Scientist: The target is a putative pre-16S rRNA nuclease from Chromatiales: MTEPTSGSPRSAPAPSPNEPNGQANDQANGQATGQATGHATGQATRQATYQALAFDYGEWRIGIAIGDRRLGTGRPLTTLHNRNADQIDWAAIEALTAEWQPAALVVGWPIDDAGRCYPQAAAVRRFANRLRVRSGRPVYVVDERLSSEQAAERLGRQTIARDPAQLDAMAAAVILDGFFAEDSPRPIEDVTKAEVTTNLVDAAATGRD

The starting design is a 79-residue minibinder: MAKKKFSKKAKKLVKLLKEAVKLLKKKGLDFIAEFEEFAEQTDPDDPNAADLVNEHFGDFFEDDDELERYLRRLIAKAA

Where does it sit?

Colleague: Against a target helix where positively charged R125, R126, R130, R132 and R134 surround N129 and hydrophobic V133. Every structure and outcome here is computed, and none is measured.

Scientist: The start is our first baseline. Can M1F+E34D+F35Y+E55P be regarded as beneficial?

Colleague: No, it is predicted to be very detrimental. Binder E34 originally forms a salt bridge with target R132, and binder F35 rests against V133. The variant has no reliable placement. Proline may disrupt the binder's third helix, but no mutation is isolated.

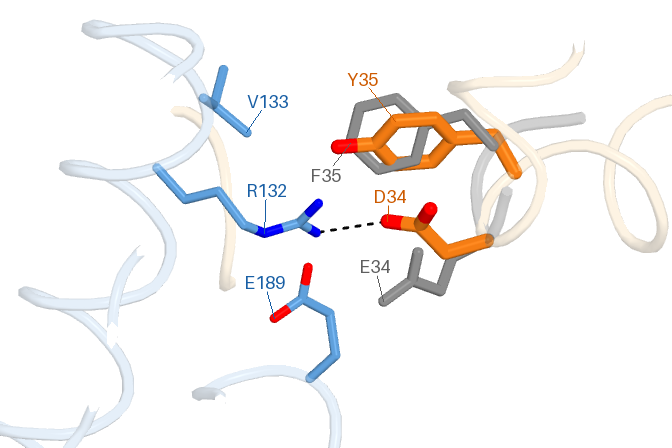
E34D and F35Y, with old side chains gray, new ones orange, and target R132, V133 and E189 blue. In every panel, a dashed line is a polar contact in that particular model; the text goes by what most predictions agree on, which may be fewer bonds.

Scientist: Does D59S retain less affinity than the baseline?

Colleague: Yes, far less is predicted. Serine lacks the charge that pairs binder D59 with target R125, and no convincing complex emerges, suggesting that this salt bridge is an anchor.

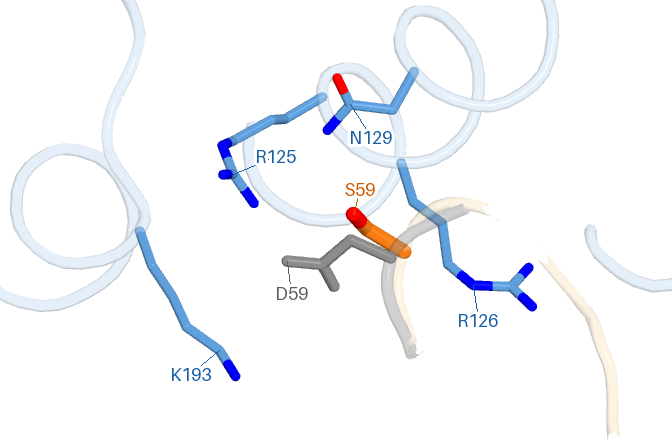
D59S on the earlier pose, with target R125, R126 and N129.

Scientist: What does M1Q+F61A do to the interaction?

Colleague: It greatly loosens the modelled interaction, leaving the docking uncertain. Binder M1 has no lasting contact, so removing the F61 ring from target V133 is the likelier cause.

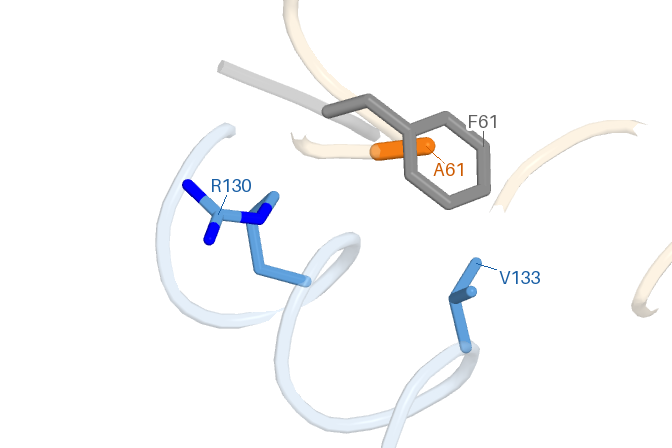
F61A with target R130 and V133.

Scientist: Would M1I+E34D+D59R+E66L lose grip?

Colleague: Yes, its predicted grip loosens sharply, with no dependable pose. D59R puts a positive charge by target R125, and E66L removes the partner of target R130 and R134. Either could contribute.

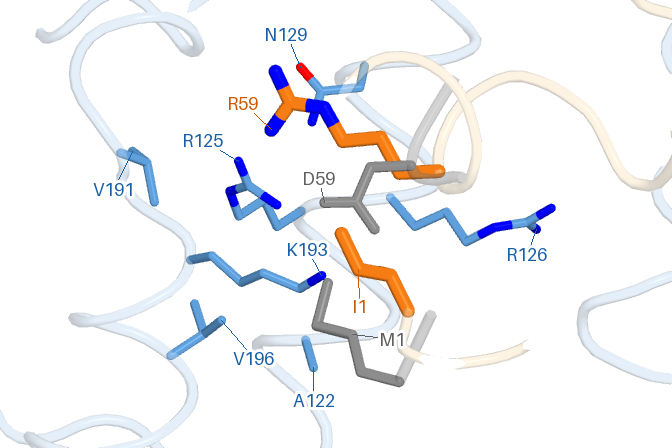
D59R and M1I on the earlier pose, with target residues including R125, R126 and K193.

Scientist: Is complex formation favored or disfavored by I32F+E34D?

Colleague: Favored, in the prediction, making this the baseline. In a binder loop, I32 meets only target R132, while the larger F32 also reaches V133 and E189. Binder D34 trades R132 for a salt bridge with target R125, leans on T192 and hydrogen-bonds to the K193 backbone.

As the pose shifts, binder A33 gains a backbone hydrogen bond with target E189, though binder F35 leaves V133 and E66 leaves R134. Neither mutation can be credited alone.

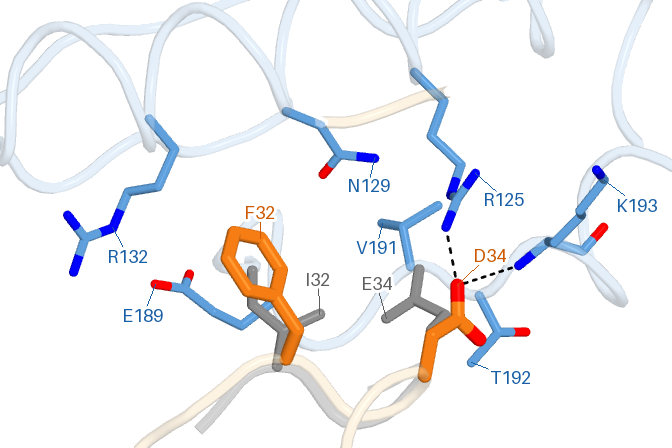
I32F and E34D on the new pose, with target R125, R132, E189, T192 and K193.

Scientist: How does D30Y change affinity?

Colleague: It lowers the predicted affinity. Binder D30 has no persistent contact, and tyrosine merely grazes target N29 in a different pose. These contacts don't explain the loss.

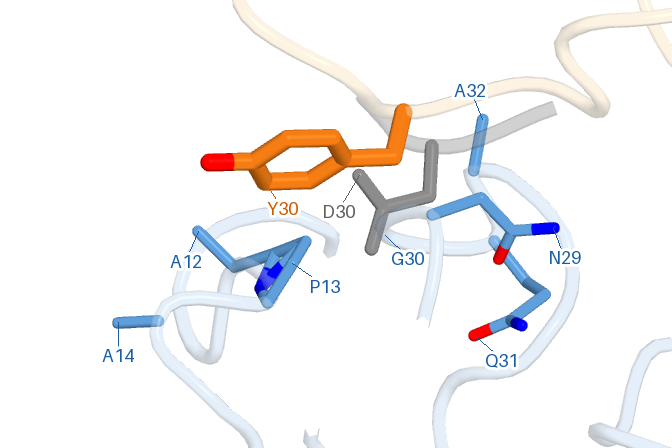
D30Y on the new pose, with target N29, G30 and Q31.

Scientist: Is D34H+E55L+D59L+F61A beneficial?

Colleague: No, it is computed to be highly detrimental, with no clear docking. It removes the acids paired with target R125 and the ring against V133, so the blame can't be apportioned.

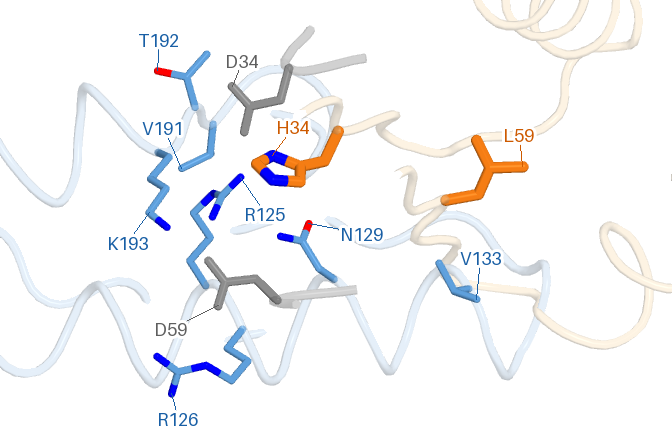
D34H and D59L on the earlier pose, with target R125, R126, T192 and K193.

Scientist: Does F32R retain less affinity?

Colleague: Yes, much less is expected. Arginine keeps contact with target E189 and hydrogen-bonds to N129, but gives up R132 and V133 and sits near positive R125. The pose shifts, breaking binder D34's salt bridge. Repulsion and lost packing plausibly act together.

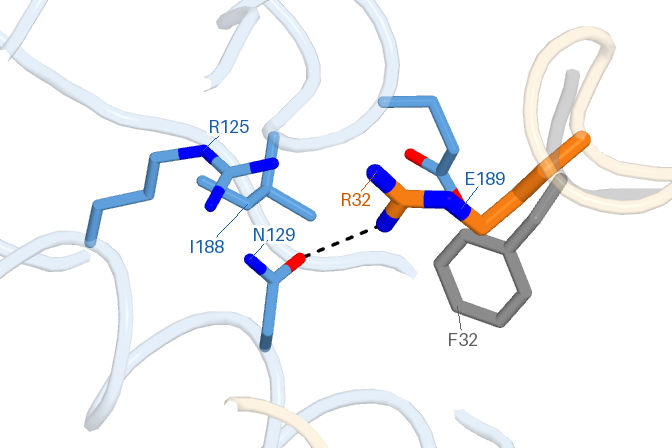
F32R on the new pose, with target R125, N129 and E189.

Scientist: Say what F32I+A33K does to the interaction.

Colleague: It loosens the predicted interaction severely, and no trustworthy pose remains. Isoleucine probably covers less of the target than the ring does, while lysine might disturb binder A33's backbone bond to target E189.

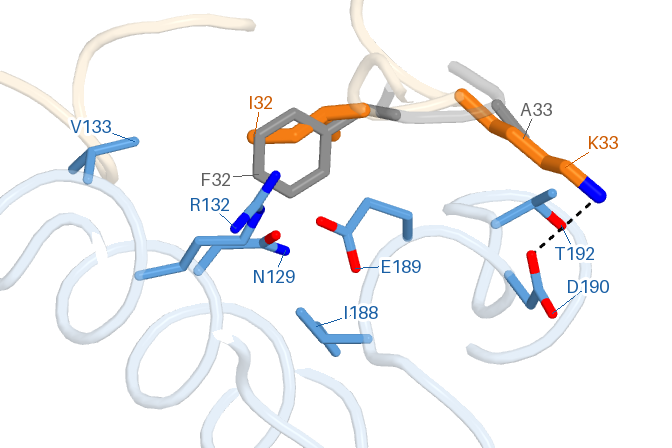
F32I and A33K with target R132, V133 and E189.

Scientist: Would A33G+E66L lose grip?

Colleague: Yes, its modelled grip loosens greatly, and its placement is unresolved. Binder E66 only brushes target V133 in this baseline, so I suspect that flexible glycine unsettles the backbone bonded to target E189, though that isn't isolated.

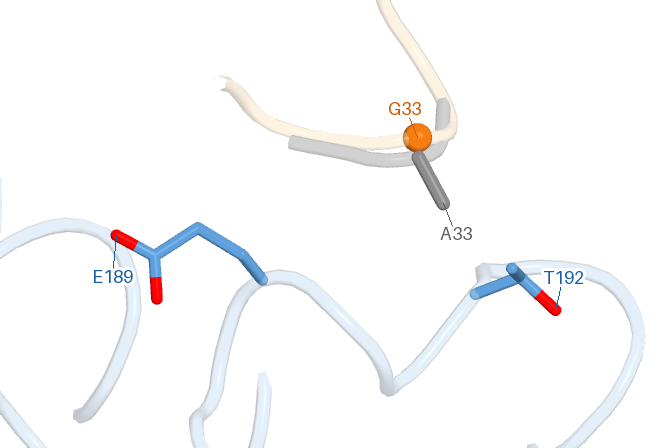
A33G with target E189 and T192.

Scientist: Does G58D favor or disfavor complex formation?

Colleague: It is predicted to favor it, and joins the baseline. Binder G58, in the third helix, has no stable contact going into this round. Aspartate makes a salt bridge and a backbone hydrogen bond with target R126, apparently outweighing binder E55's lost hydrogen bond to target K193.

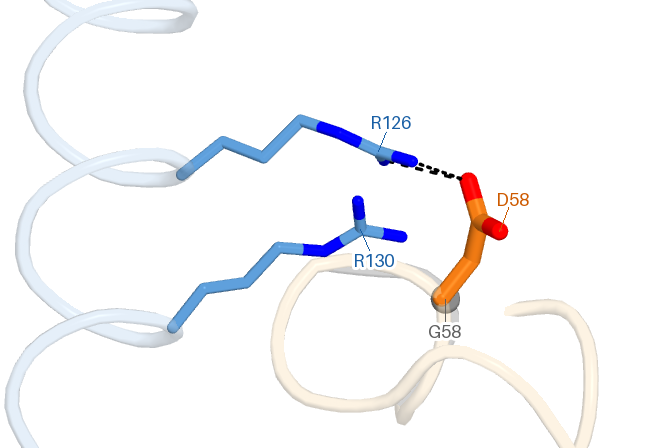
G58D with target R126 and R130.

Scientist: How does S7P+D58I change affinity?

Colleague: It lowers the computed affinity. Binder position 7 makes no steady contact either way, while I58 only skims target R126. Losing the salt bridge is the simplest explanation, although proline could affect the fold.

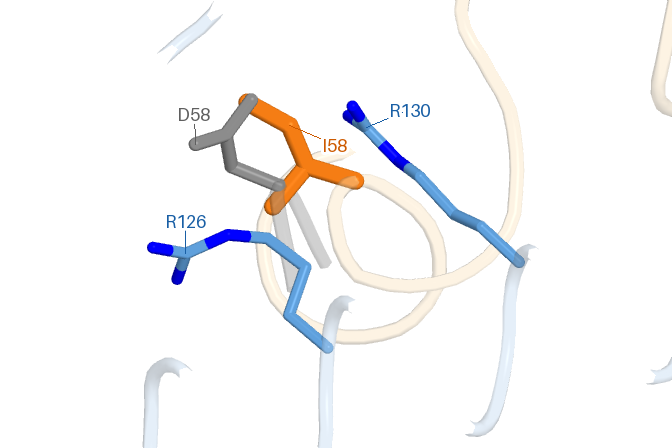
D58I with target R126 and R130.

Scientist: Can A33N+F60Y be regarded as beneficial?

Colleague: No, the prediction is strongly detrimental. Binder N33 keeps the backbone bond to target E189, and binder Y60 stays against N129 while adding a hydrogen bond to R125. The pose shifts, but the contacts leave the decline unexplained.

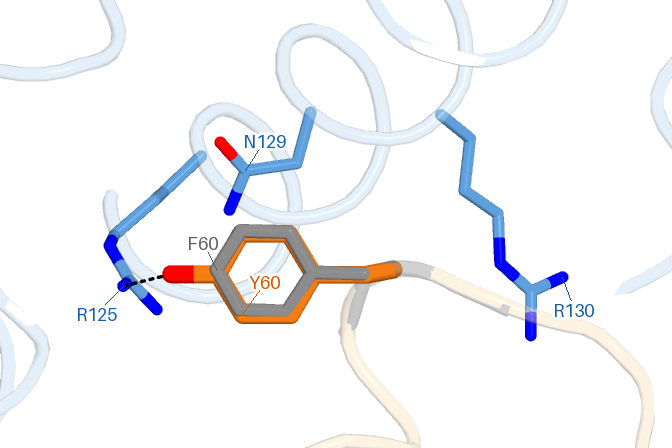
F60Y on the new pose, with target R125, N129 and R130.

Scientist: Does D58N+D59L retain less affinity?

Colleague: Yes, far less in the model. Binder N58 keeps the backbone bond to target R126, and L59 lies against that arginine, but their salt bridges to R125 and R126 are gone. Contact without charge seems insufficient here.

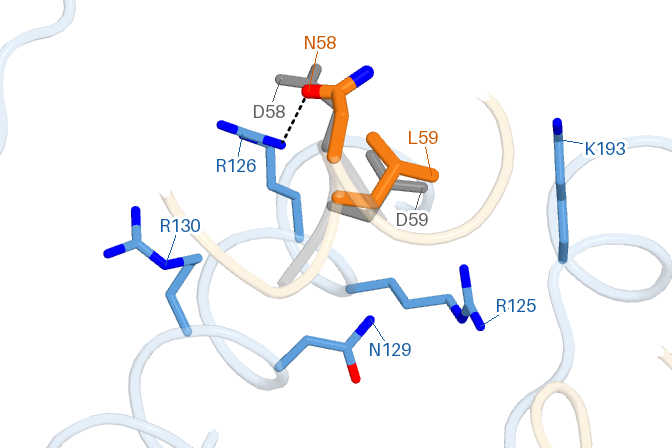
D58N and D59L with target R125, R126 and R130.

Scientist: What does D59G+F61D do to the interaction?

Colleague: It loosens the computed interaction drastically, leaving no credible pose. Glycine forfeits the bridges to target R125 and R126, and aspartate replaces the ring against V133 with a charge, probably a poor match for valine.

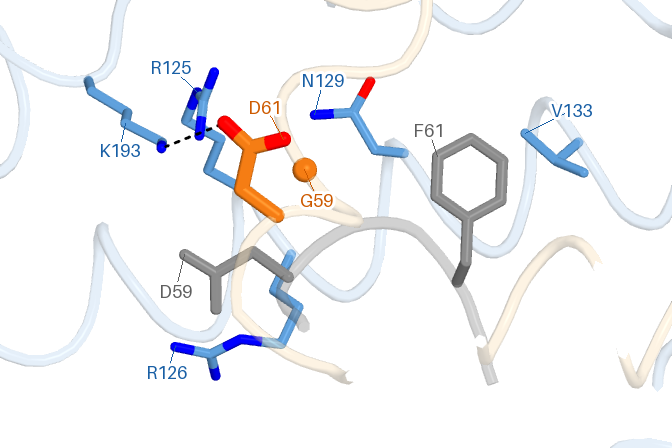
D59G and F61D with target R125, R126 and V133.

Scientist: If D34N were made, would it lose grip?

Colleague: Yes, a much looser grip is predicted. Asparagine is about the size of aspartate, yet holds none of its contacts with target R125, T192 and K193, which points to charge. The binder shifts, and new salt bridges from its D59 and E66 don't compensate.

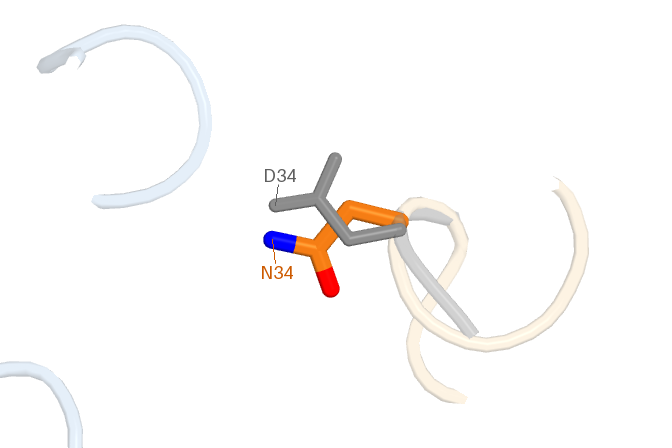
D34N, with the old binder laid onto the new pose.

Scientist: Is complex formation favored or disfavored by A33S+E55D+F60Y+F61M?

Colleague: Favored, by prediction, so these mutations carry forward. Binder S33 keeps alanine's backbone bond and adds a hydrogen bond to the target's E189 backbone. Binder M61 preserves packing against target V133 and gains a backbone hydrogen bond to R130, while binder D55, like E55, hardly reaches K193.

Binder Y60 hydrogen-bonds to target R125, but it also does so in the unfavorable A33N round, so that bond can't guarantee a gain. The credit belongs to the combination.

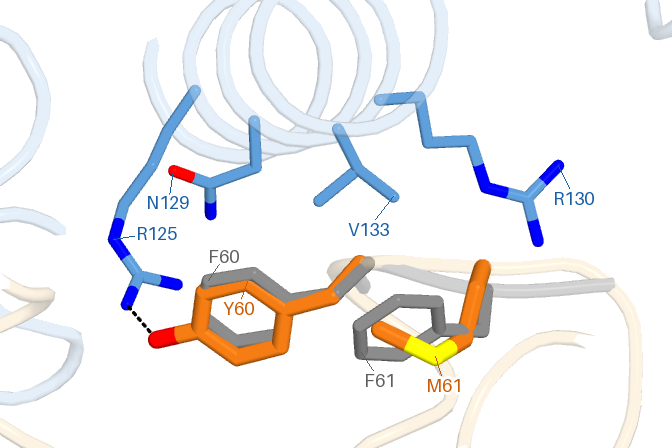
F60Y and F61M with target R125, N129, R130 and V133.

Scientist: Which design is best overall?

Colleague: The one carrying I32F+A33S+E34D+E55D+G58D+F60Y+F61M, predicted to bind far better than the start, with a confidently modelled interface: MAKKKFSKKAKKLVKLLKEAVKLLKKKGLDFFSDFEEFAEQTDPDDPNAADLVNDHFDDYMEDDDELERYLRRLIAKAA

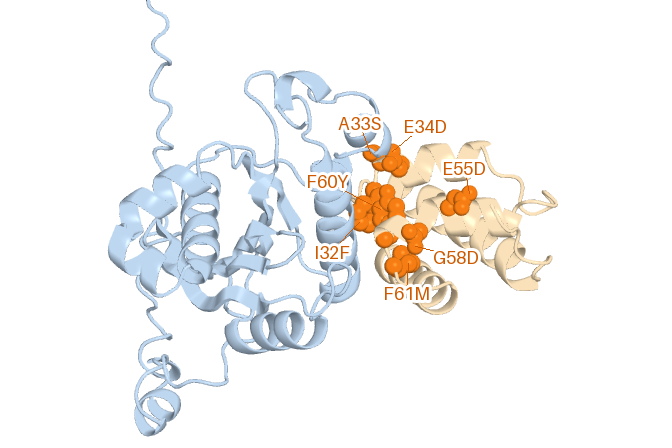
The final complex, with the target pale blue, the binder pale orange and side chains that differ from the start as orange spheres.

Scientist: What does this target want from a binder?

Colleague: The predictions favor acids facing its arginines: binder D34 and D59 at target R125, D58 at R126, and E62 at R130. Single mutations support the three aspartates, while E62 is untested.

They also favor packing around target N129 and V133, from an aromatic ring at binder position 32, a sizeable hydrophobic side chain at 61, and the rings of Y60 and Y70. At binder position 33, small alanine or serine suits the backbone pairing with target E189. Glycine, lysine and asparagine there appear only in losing combinations.

The predictions argue against neutralizing the aspartates at binder positions 34, 58 and 59, placing arginine at 32, or stripping the hydrophobic side chain from 61.